The target is a RiboL-PSP-HEPN domain-containing protein from the Bacteroidota/Chlorobiota group.

Target sequence: MKNKEALDSIESCVDELQRIFHLIEGFGHTSPIVPFLTNYAIVKSCGTVEFCFKTIISDIHSEQSPQIVNYVDSTIRNSSMNPSLDNICKTLKKFDTSWNDIFKDKLKAHEDTQRIKSSLDSLNTARNTFAHGQTPPSSFENIRTYFKDTVEVLKILDDVVGS

Starting nanobody, numbered sequentially along the chain: QVQLVESGGGLVQAGGSLRLSCGASGTGFSILAMGWYRQASGKQRELVASIILNGLIYYADSVKGRFTISRDNAKNTVYLQMNSLKPEDTAVYYCKAAFQRRGEINFYWGQGTQVTVSS

Predicted structure:
């Protein structure tokens, strides 16, 4: 991955998920703290994916005029948007239709394309369920898997915009 | 080699307040979680409150709005401010902490402190 800020954020999230795993082992899987920690992991994981996708796309434009940098920062870097596949594709189209086409082609060519797409959707669904005041059905181990698979989507994105 | 020492328990009238303290002795650890359990006579031990990671705070529903957990990192001490105490809060209160050393996380218990709330 070429984008350093995105890579650092991913590594920080992996480390935090590992610490949560060990805390759950020590508290016990039936502890009332487990759903609480799982919800925290959902928010952290989805927030990390959102930060990374926005940063990867925004950083490519850092050498543009101050007016263009300000526009990209206000509409993408500092915006609030779910890191859904649809939003990633729509954001790429705003800059270059060929980026979106290449991104979709590379995603389709990934050996685990169905799994990584499903994991990204599941992570967003879990976060949206929590945001609406409901208890997501996802386990902590599901969230770890979803985040790991979603990193594969971010690697493809980073490769597309950095080429 | 880590020891947890609770203090601040005692007898108090209903509606009153107490502040529990739990100090962690020892060095060479990162503190990942510190918190309080309680066990009333004839009941199972239950988690009351915990500070986790960089400040994530959990409260049991039975104590939300009445109890406040806080931490003094300079003293490796966690506090439980217990307000609006009820007879149902009568229990032995145990400090529990998770420490990380070289990637390994271990949990430790204090000896407990009695809290008695009279009606």
């Amino acid at each position: 991955m070429k984008n350093k800020e995105a890579l650092d954020s991913i590594e920080s999230c992996v480390d935090e998920l590992q610490r949560i795993f060990h805390l759950i082992e020590g508290f016990g899987h039936t502890s009332p703290i487990v759903p609480f920690l799982t919800n925290y992991a959902i928010v952290k994981s989805c927030g990390t994916v959102e930060f990374c996708f926005k940063t990867i796309i925004s950083d490519i434009h850092s050498e543009q005029s101050p007016q263009i940098v300000n526009y990209v920062d206000s509409t993408i870097r500092n915006s609030s948007m779910n890191p859904s596949l649809d939003n990633i594709c729509k954001t790429l189209k705003k800059f270059d239709t060929s980026w979106n086409d290449i991104f979709k082609d590379k995603l389709k060519a990934h050996e685990d394309t169905q799994r990584i797409k499903s994991s990204l959707d599941s992570l967003n669904t879990a976060r949206n369920t929590f945001a609406h005041g409901q208890t997501p059905p996802s386990s902590f181990e599901n969230i770890r898997t979803y985040f790991k698979d979603t990193v594969e989507v971010l690697k493809i994105l980073d490769d597309v915009v950095g080429s | 080699q880590v020891q947890l020492v609770e203090s601040g328990g005692g007898l108090v009238q209903a509606g009153g307040s107490l502040r529990l303290s739990c100090g962690a002795s020892g060095t060479g650890f990162s503190i990942l979680a510190m918190g309080w359990y309680r066990q009333a006579s004839g009941k199972q031990r239950e988690l009351v409150a915990s500070i986790i990671l960089n400040g994530l705070i959990y409260y049991a529903d039975s104590v939300k709005g009445r109890f406040t957990i806080s931490r003094d990192n300079a003293k490796n001490t966690v506090y439980l401010q217990m307000n609006s105490l009820k007879p149902e809060d009568t229990a032995v209160y145990y400090c529990k902490a998770a420490f990380q050393r070289r990637g390994e996380i271990n949990f430790y218990w204090g000896q407990g402190t009695q809290v008695t709330v009279s009606s």

All structures and binding changes described here come from computation, and none has been measured.

## Step 1: Y58F

Binder Y58, in CDR2, rests against target I33 and F36. What does Y58F do?

Prediction: It stabilizes the complex, and this design becomes the baseline. F58 keeps both contacts and adds target P32. The patch is nonpolar, so it probably suits a ring without a hydroxyl group.

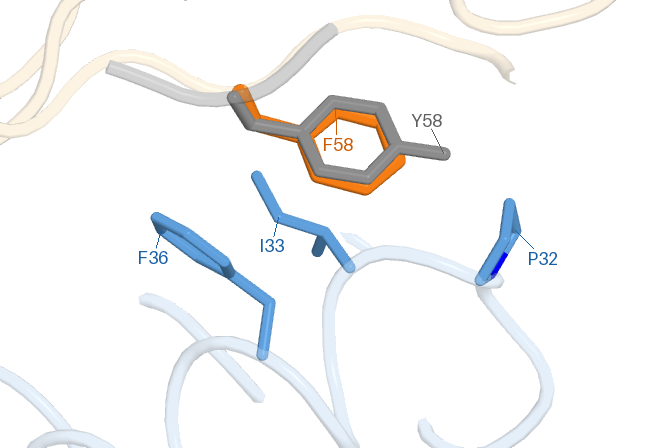
Y58F beside target P32, I33 and F36, with the old side chain gray, the new one orange and target residues blue. The close-ups each come from a single predicted structure, whose polar contacts are dashed; the text follows the consensus of the predictions, so the two can differ.

## Step 2: S50R

Binder S50, in CDR2, only grazes target F27 and I33. How does S50R fare?

Prediction: The variant scores far below the baseline, so S50 stays. It cannot be placed reliably on the target. A long, charged arginine may be hard to accommodate beside these hydrophobic residues.

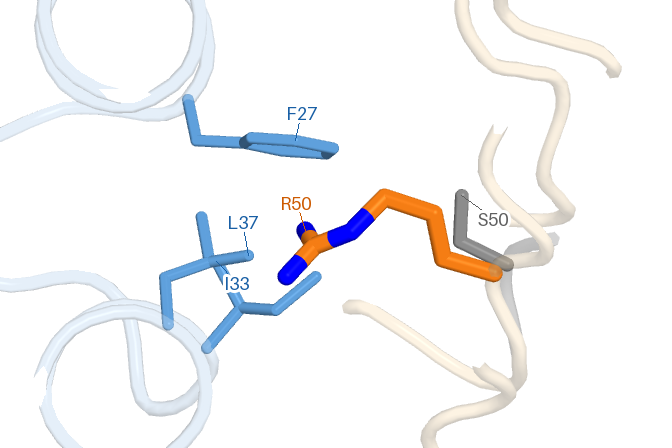
S50R, laid onto the earlier design's pose, with target F27, I33 and L37.

## Step 3: F58Q

Binder F58 lies against target P32, I33 and F36. What follows from F58Q?

Prediction: The complex is greatly destabilized, and F58 is retained. No dependable binding geometry emerges. A flexible, polar glutamine is presumably a poor replacement for a broad ring on this nonpolar patch.

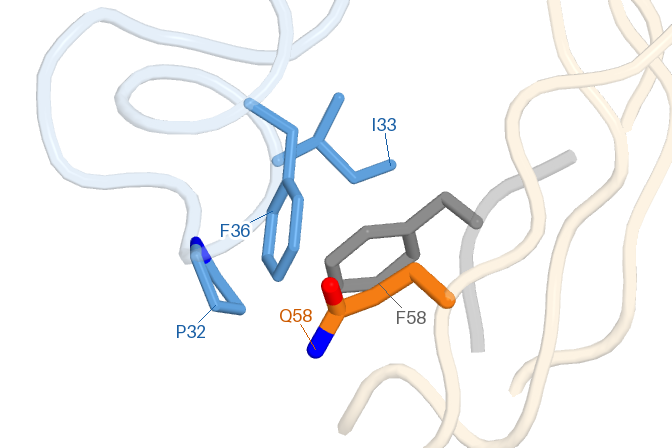
F58Q with target P32, I33 and F36.

## Step 4: L53F

Binder L53, in CDR2, touches target E16, R19, I20 and L23. How does L53F compare?

Prediction: The variant is a better predicted binder and becomes the baseline. F53 meets the same four residues, and its larger ring probably covers them more fully. Binder L47 and I52 gain contact with target F27, and binder N54 with target Y40, while binder I52 leaves target I33.

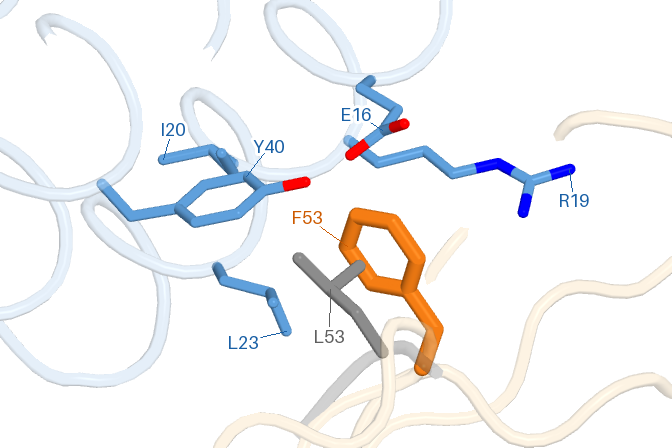
L53F with target E16, R19, I20, L23 and Y40.

## Step 5: L32E

Binder L32, in CDR1, leans on target R19. What is the effect of L32E?

Prediction: The design scores above the baseline and replaces it. E32 forms a salt bridge with target R19, a likely source of the gain, since leucine cannot pair with that positive charge. Binder A33 now touches target L23, and binder N54 hydrogen-bonds to target E16. Binder L47 loses its contact with target F27, and N54 no longer packs against target Y40.

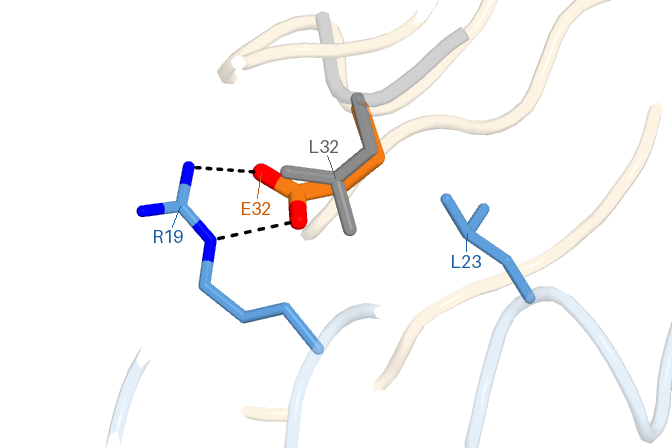
L32E with target R19 and L23.

## Step 6: F53L

Binder F53 covers target E16, R19, I20 and L23. With E32 in place, what does the reversal F53L do?

Prediction: It destabilizes the complex, so F53 stays. Leucine reaches the same four residues, but binder A33 and I52 lose target L23, I52 picks up target I33, and binder N54 loses its hydrogen bond to target E16. The ring may help seat the neighboring residues as well as cover more surface.

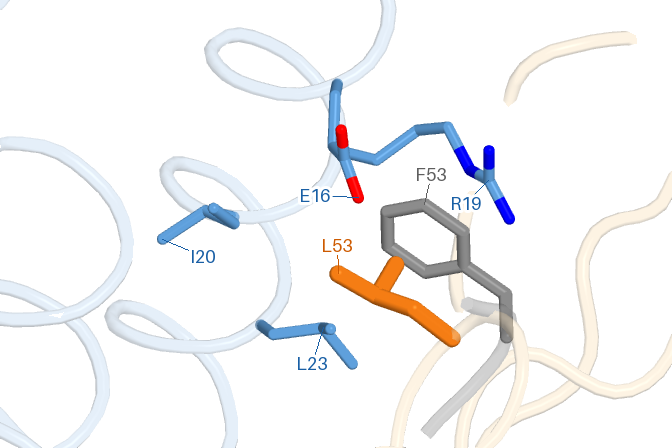
F53L with target E16, R19, I20 and L23.

## Step 7: I52G

Binder I52, in CDR2, sits against target L23. What happens with I52G?

Prediction: The result is a far poorer predicted binder, and I52 is kept. Its position on the target is uncertain. Glycine removes a hydrophobic side chain and frees the backbone, which could both leave a gap and loosen CDR2.

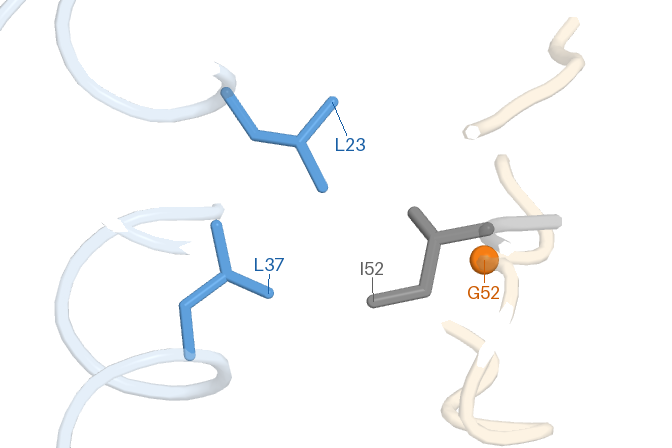
I52G with target L23 and L37.

## Step 8: I57M

Binder I57, in CDR2, just brushes target F36. How does I57M fare?

Prediction: It scores about level with the baseline and is not adopted. Methionine makes the same marginal contact, which suggests that this side chain contributes little to the interface.

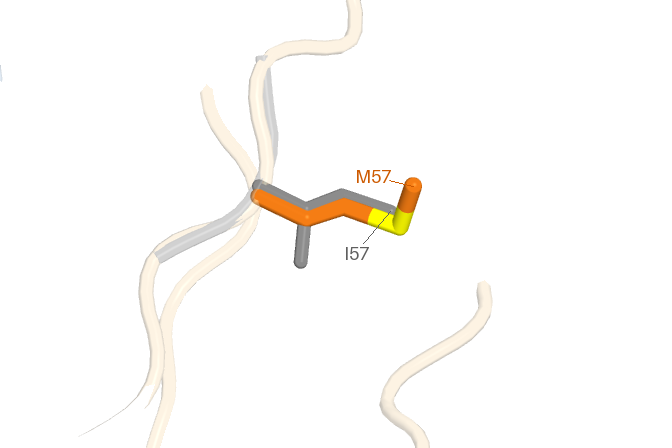
I57M, with no target residue near enough to be drawn.

## Step 9: N54K

Binder N54, in CDR2, hydrogen-bonds to target E16 and Y40. What does N54K bring?

Prediction: The complex is destabilized, and N54 remains. Although its charge is opposite to that of target E16, lysine finds no lasting partner. Binder A33 and I52 also lose target L23. The site seems to depend more on hydrogen-bond geometry than on charge.

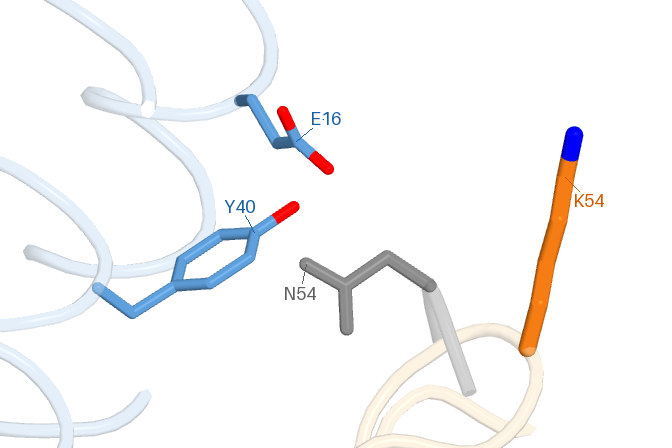
N54K with target E16 and Y40.

## Step 10: F58L

Binder F58 spans target P32, I33 and F36. Where does F58L leave the design?

Prediction: It falls far below the baseline, which keeps F58. Leucine still touches target I33 and F36 but misses P32. Binder L47 loses target I33, while binder N54 gains packing against target Y40. Hydrophobicity alone appears insufficient here, as both tyrosine and phenylalanine offer a broad, flat ring that leucine lacks.

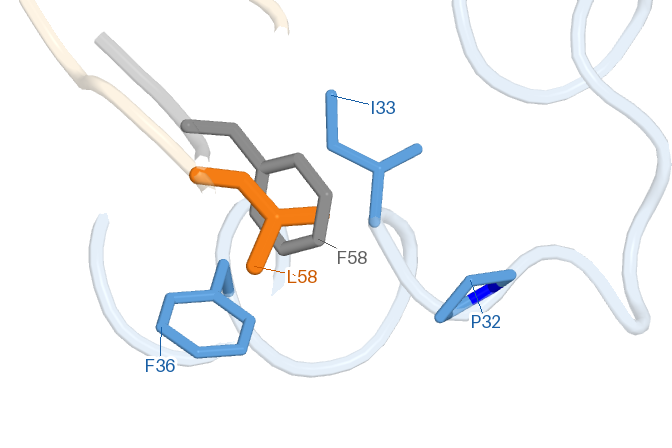
F58L with target P32, I33 and F36.

## Step 11: L56I

Binder L56, in CDR2, nestles against target F36 and Y40. What comes of L56I?

Prediction: This is a poorer predicted binder, so L56 stays. Isoleucine touches both aromatic residues, but binder N54 loses its hydrogen bond to target E16 and gains packing against target Y40. Branching closer to the backbone may nudge the loop out of position.

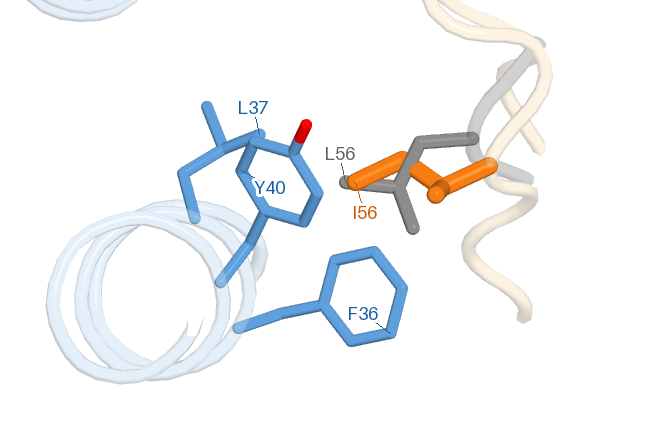
L56I with target F36, L37 and Y40.

## Step 12: N54G

The amide of binder N54 bonds with target E16 and Y40. What does N54G do?

Prediction: The variant scores below the baseline and is set aside. Glycine holds no persistent contact with the target. Binder A33 and I52 leave target L23, I52 meets target I33 and L37, and binder F53 reaches target Y40. The new packing apparently does not make up for the lost contacts, including both hydrogen bonds.

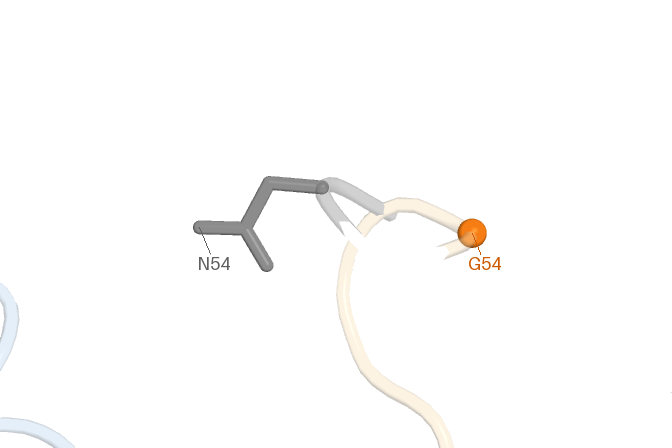
N54G, with the old binder laid onto the new pose and no target residue near enough to be drawn.

## Step 13: N54W

Binder N54 links target E16 and Y40 through hydrogen bonds. How does N54W compare?

Prediction: It strongly destabilizes the complex, and the baseline stands. Tryptophan settles on no target residue, binder A33 and I52 lose target L23, and I52 gains target I33. Its bulk may add a steric cost to the loss of the hydrogen bonds.

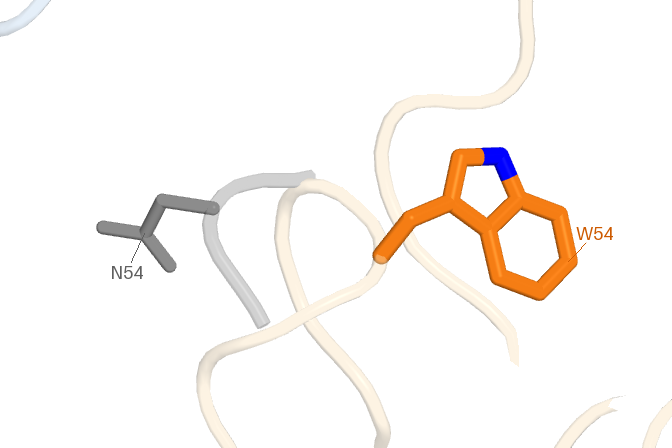
N54W, with the old binder laid onto the new pose and no target residue near enough to be drawn.

## Step 14: F53E

The ring of binder F53 contacts target E16, R19, I20 and L23. What follows from F53E?

Prediction: The design is a much poorer predicted binder, so F53 is retained. Glutamate makes no consistent contact, even with target R19. The salt bridge from binder E32 to target R19 disappears, as do binder A33's contact with target L23 and binder N54's hydrogen bond to target Y40. A carboxylate probably suits neither the nonpolar I20 and L23 nor the like-charged E16 of the target.

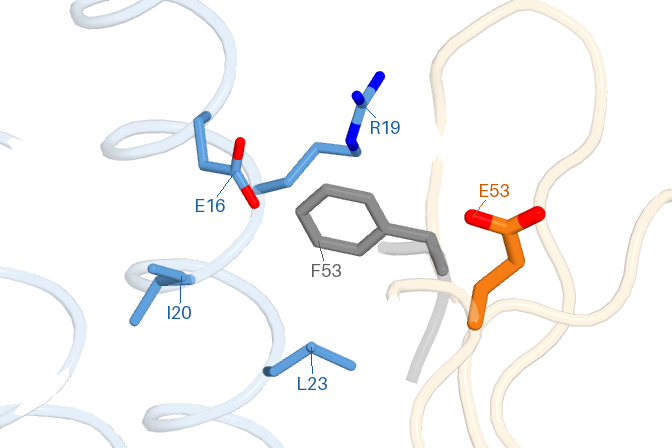
F53E with target E16, R19, I20 and L23.

## Step 15: F107H

Binder F107, in CDR3, lies along target L23, G26 and F27. What is the effect of F107H?

Prediction: The stability of the complex is essentially unchanged, and the baseline keeps F107. Histidine touches only target G26, while binder L47 gains target F27. That contact might compensate, but the contacts do not clearly explain the tolerance.

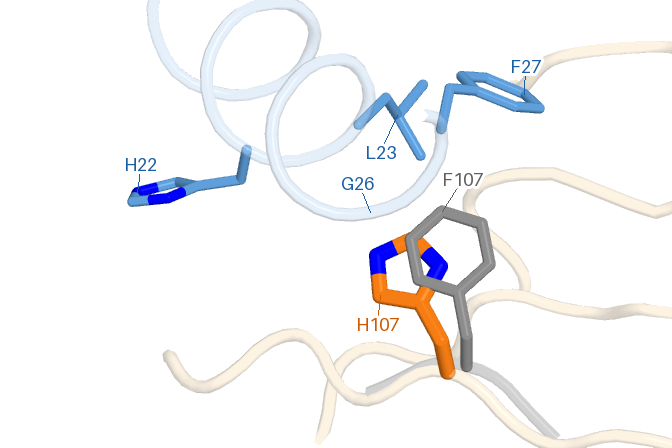
F107H with target H22, L23, G26 and F27.

## Step 16: F53Q

Binder F53 rests on target E16, R19, I20 and L23. How does the uncharged substitution F53Q fare?

Prediction: It scores far below the baseline and is dropped. Glutamine keeps no regular contact with the target, and binder A33 loses target L23. Since glutamate and glutamine both fare badly, lost hydrophobic packing is a likelier explanation than charge alone.

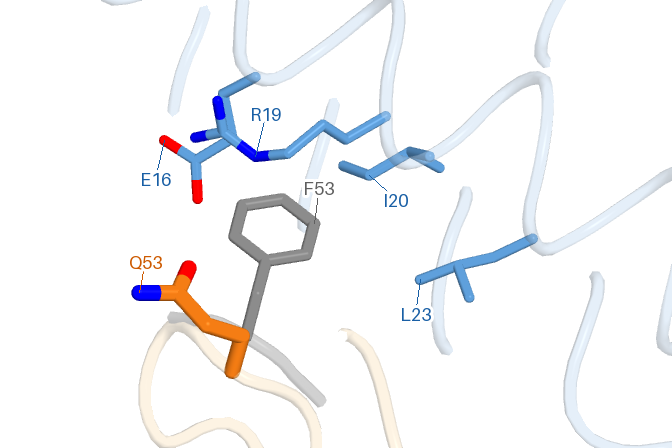
F53Q with target E16, R19, I20 and L23.

## Step 17: N54R

Binder N54 has target E16 and Y40 as hydrogen-bond partners. What happens with N54R?

Prediction: The substitution destabilizes the complex, leaving N54 in place. Like lysine, arginine forms no durable contact. Binder A33 and I52 lose target L23, I52 gains target I33, and binder F53 loses target E16. A long side chain seems unable to reproduce the fit of the short amide.

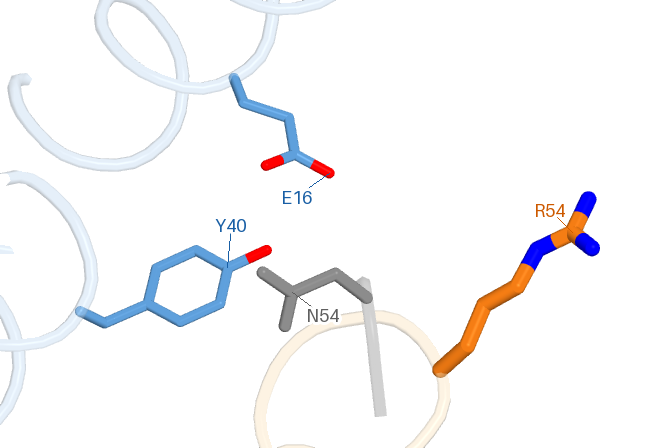
N54R with target E16 and Y40.

## Step 18: N54D

Binder N54 offers its amide to target E16 and Y40. What does the similarly sized N54D do?

Prediction: It gives a poorer predicted binder and is not carried forward. Aspartate holds no stable contact, binder A33 and I52 again lose target L23, and I52 gains target I33. Matching size is apparently not enough, as aspartate lacks the amide's hydrogen-bond donor and may be repelled by target E16.

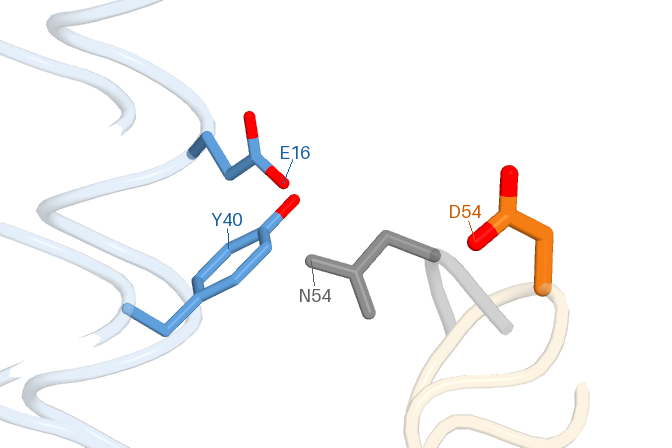
N54D with target E16 and Y40.

## The resulting design

The best design overall carries L32E, L53F and Y58F. It is a far better predicted binder than the starting nanobody, and its interface is modelled with confidence.

Final sequence: QVQLVESGGGLVQAGGSLRLSCGASGTGFSIEAMGWYRQASGKQRELVASIIFNGLIFYADSVKGRFTISRDNAKNTVYLQMNSLKPEDTAVYYCKAAFQRRGEINFYWGQGTQVTVSS

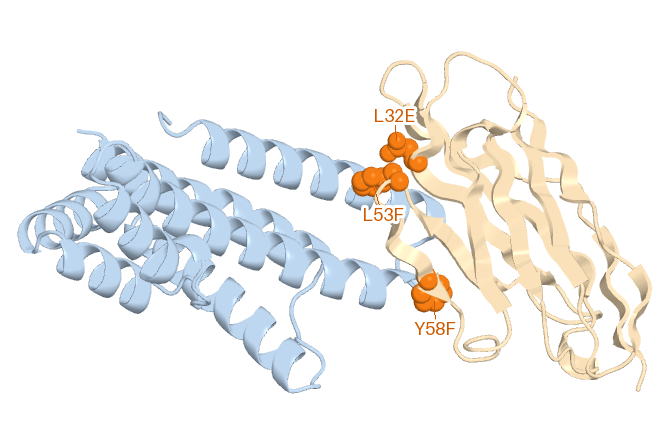
The whole final complex, with the target pale blue, the binder pale orange and the side chains that differ from the start as orange spheres.

## What this target wants from a binder

The predictions favor an interface carried mainly by CDR2, with an aromatic ring on each of two target patches. Binder F53 covers target E16, R19, I20 and L23, and binder F58 covers target P32, I33 and F36. Leucine is poorer at both positions, and the polar amide or acid side chains tried there are far poorer. Binder I52 against target L23 and binder L56 against target F36 and Y40 complete the hydrophobic packing, with leucine preferred over isoleucine at 56.

The favored polar contacts are specific. Glutamate at binder position 32 pairs with target R19, and asparagine at 54 hydrogen-bonds to target E16 and Y40, scoring above every replacement tried.

Binder position 57 tolerates methionine and 107 tolerates histidine, with no predicted gain. Binder A33, L47 and I105 touch target L23, I33 and H22 respectively, but their preferences are untested. The predictions weigh most heavily against arginine at binder position 50, glycine at 52, glutamate or glutamine at 53, tryptophan at 54, and glutamine or leucine at 58.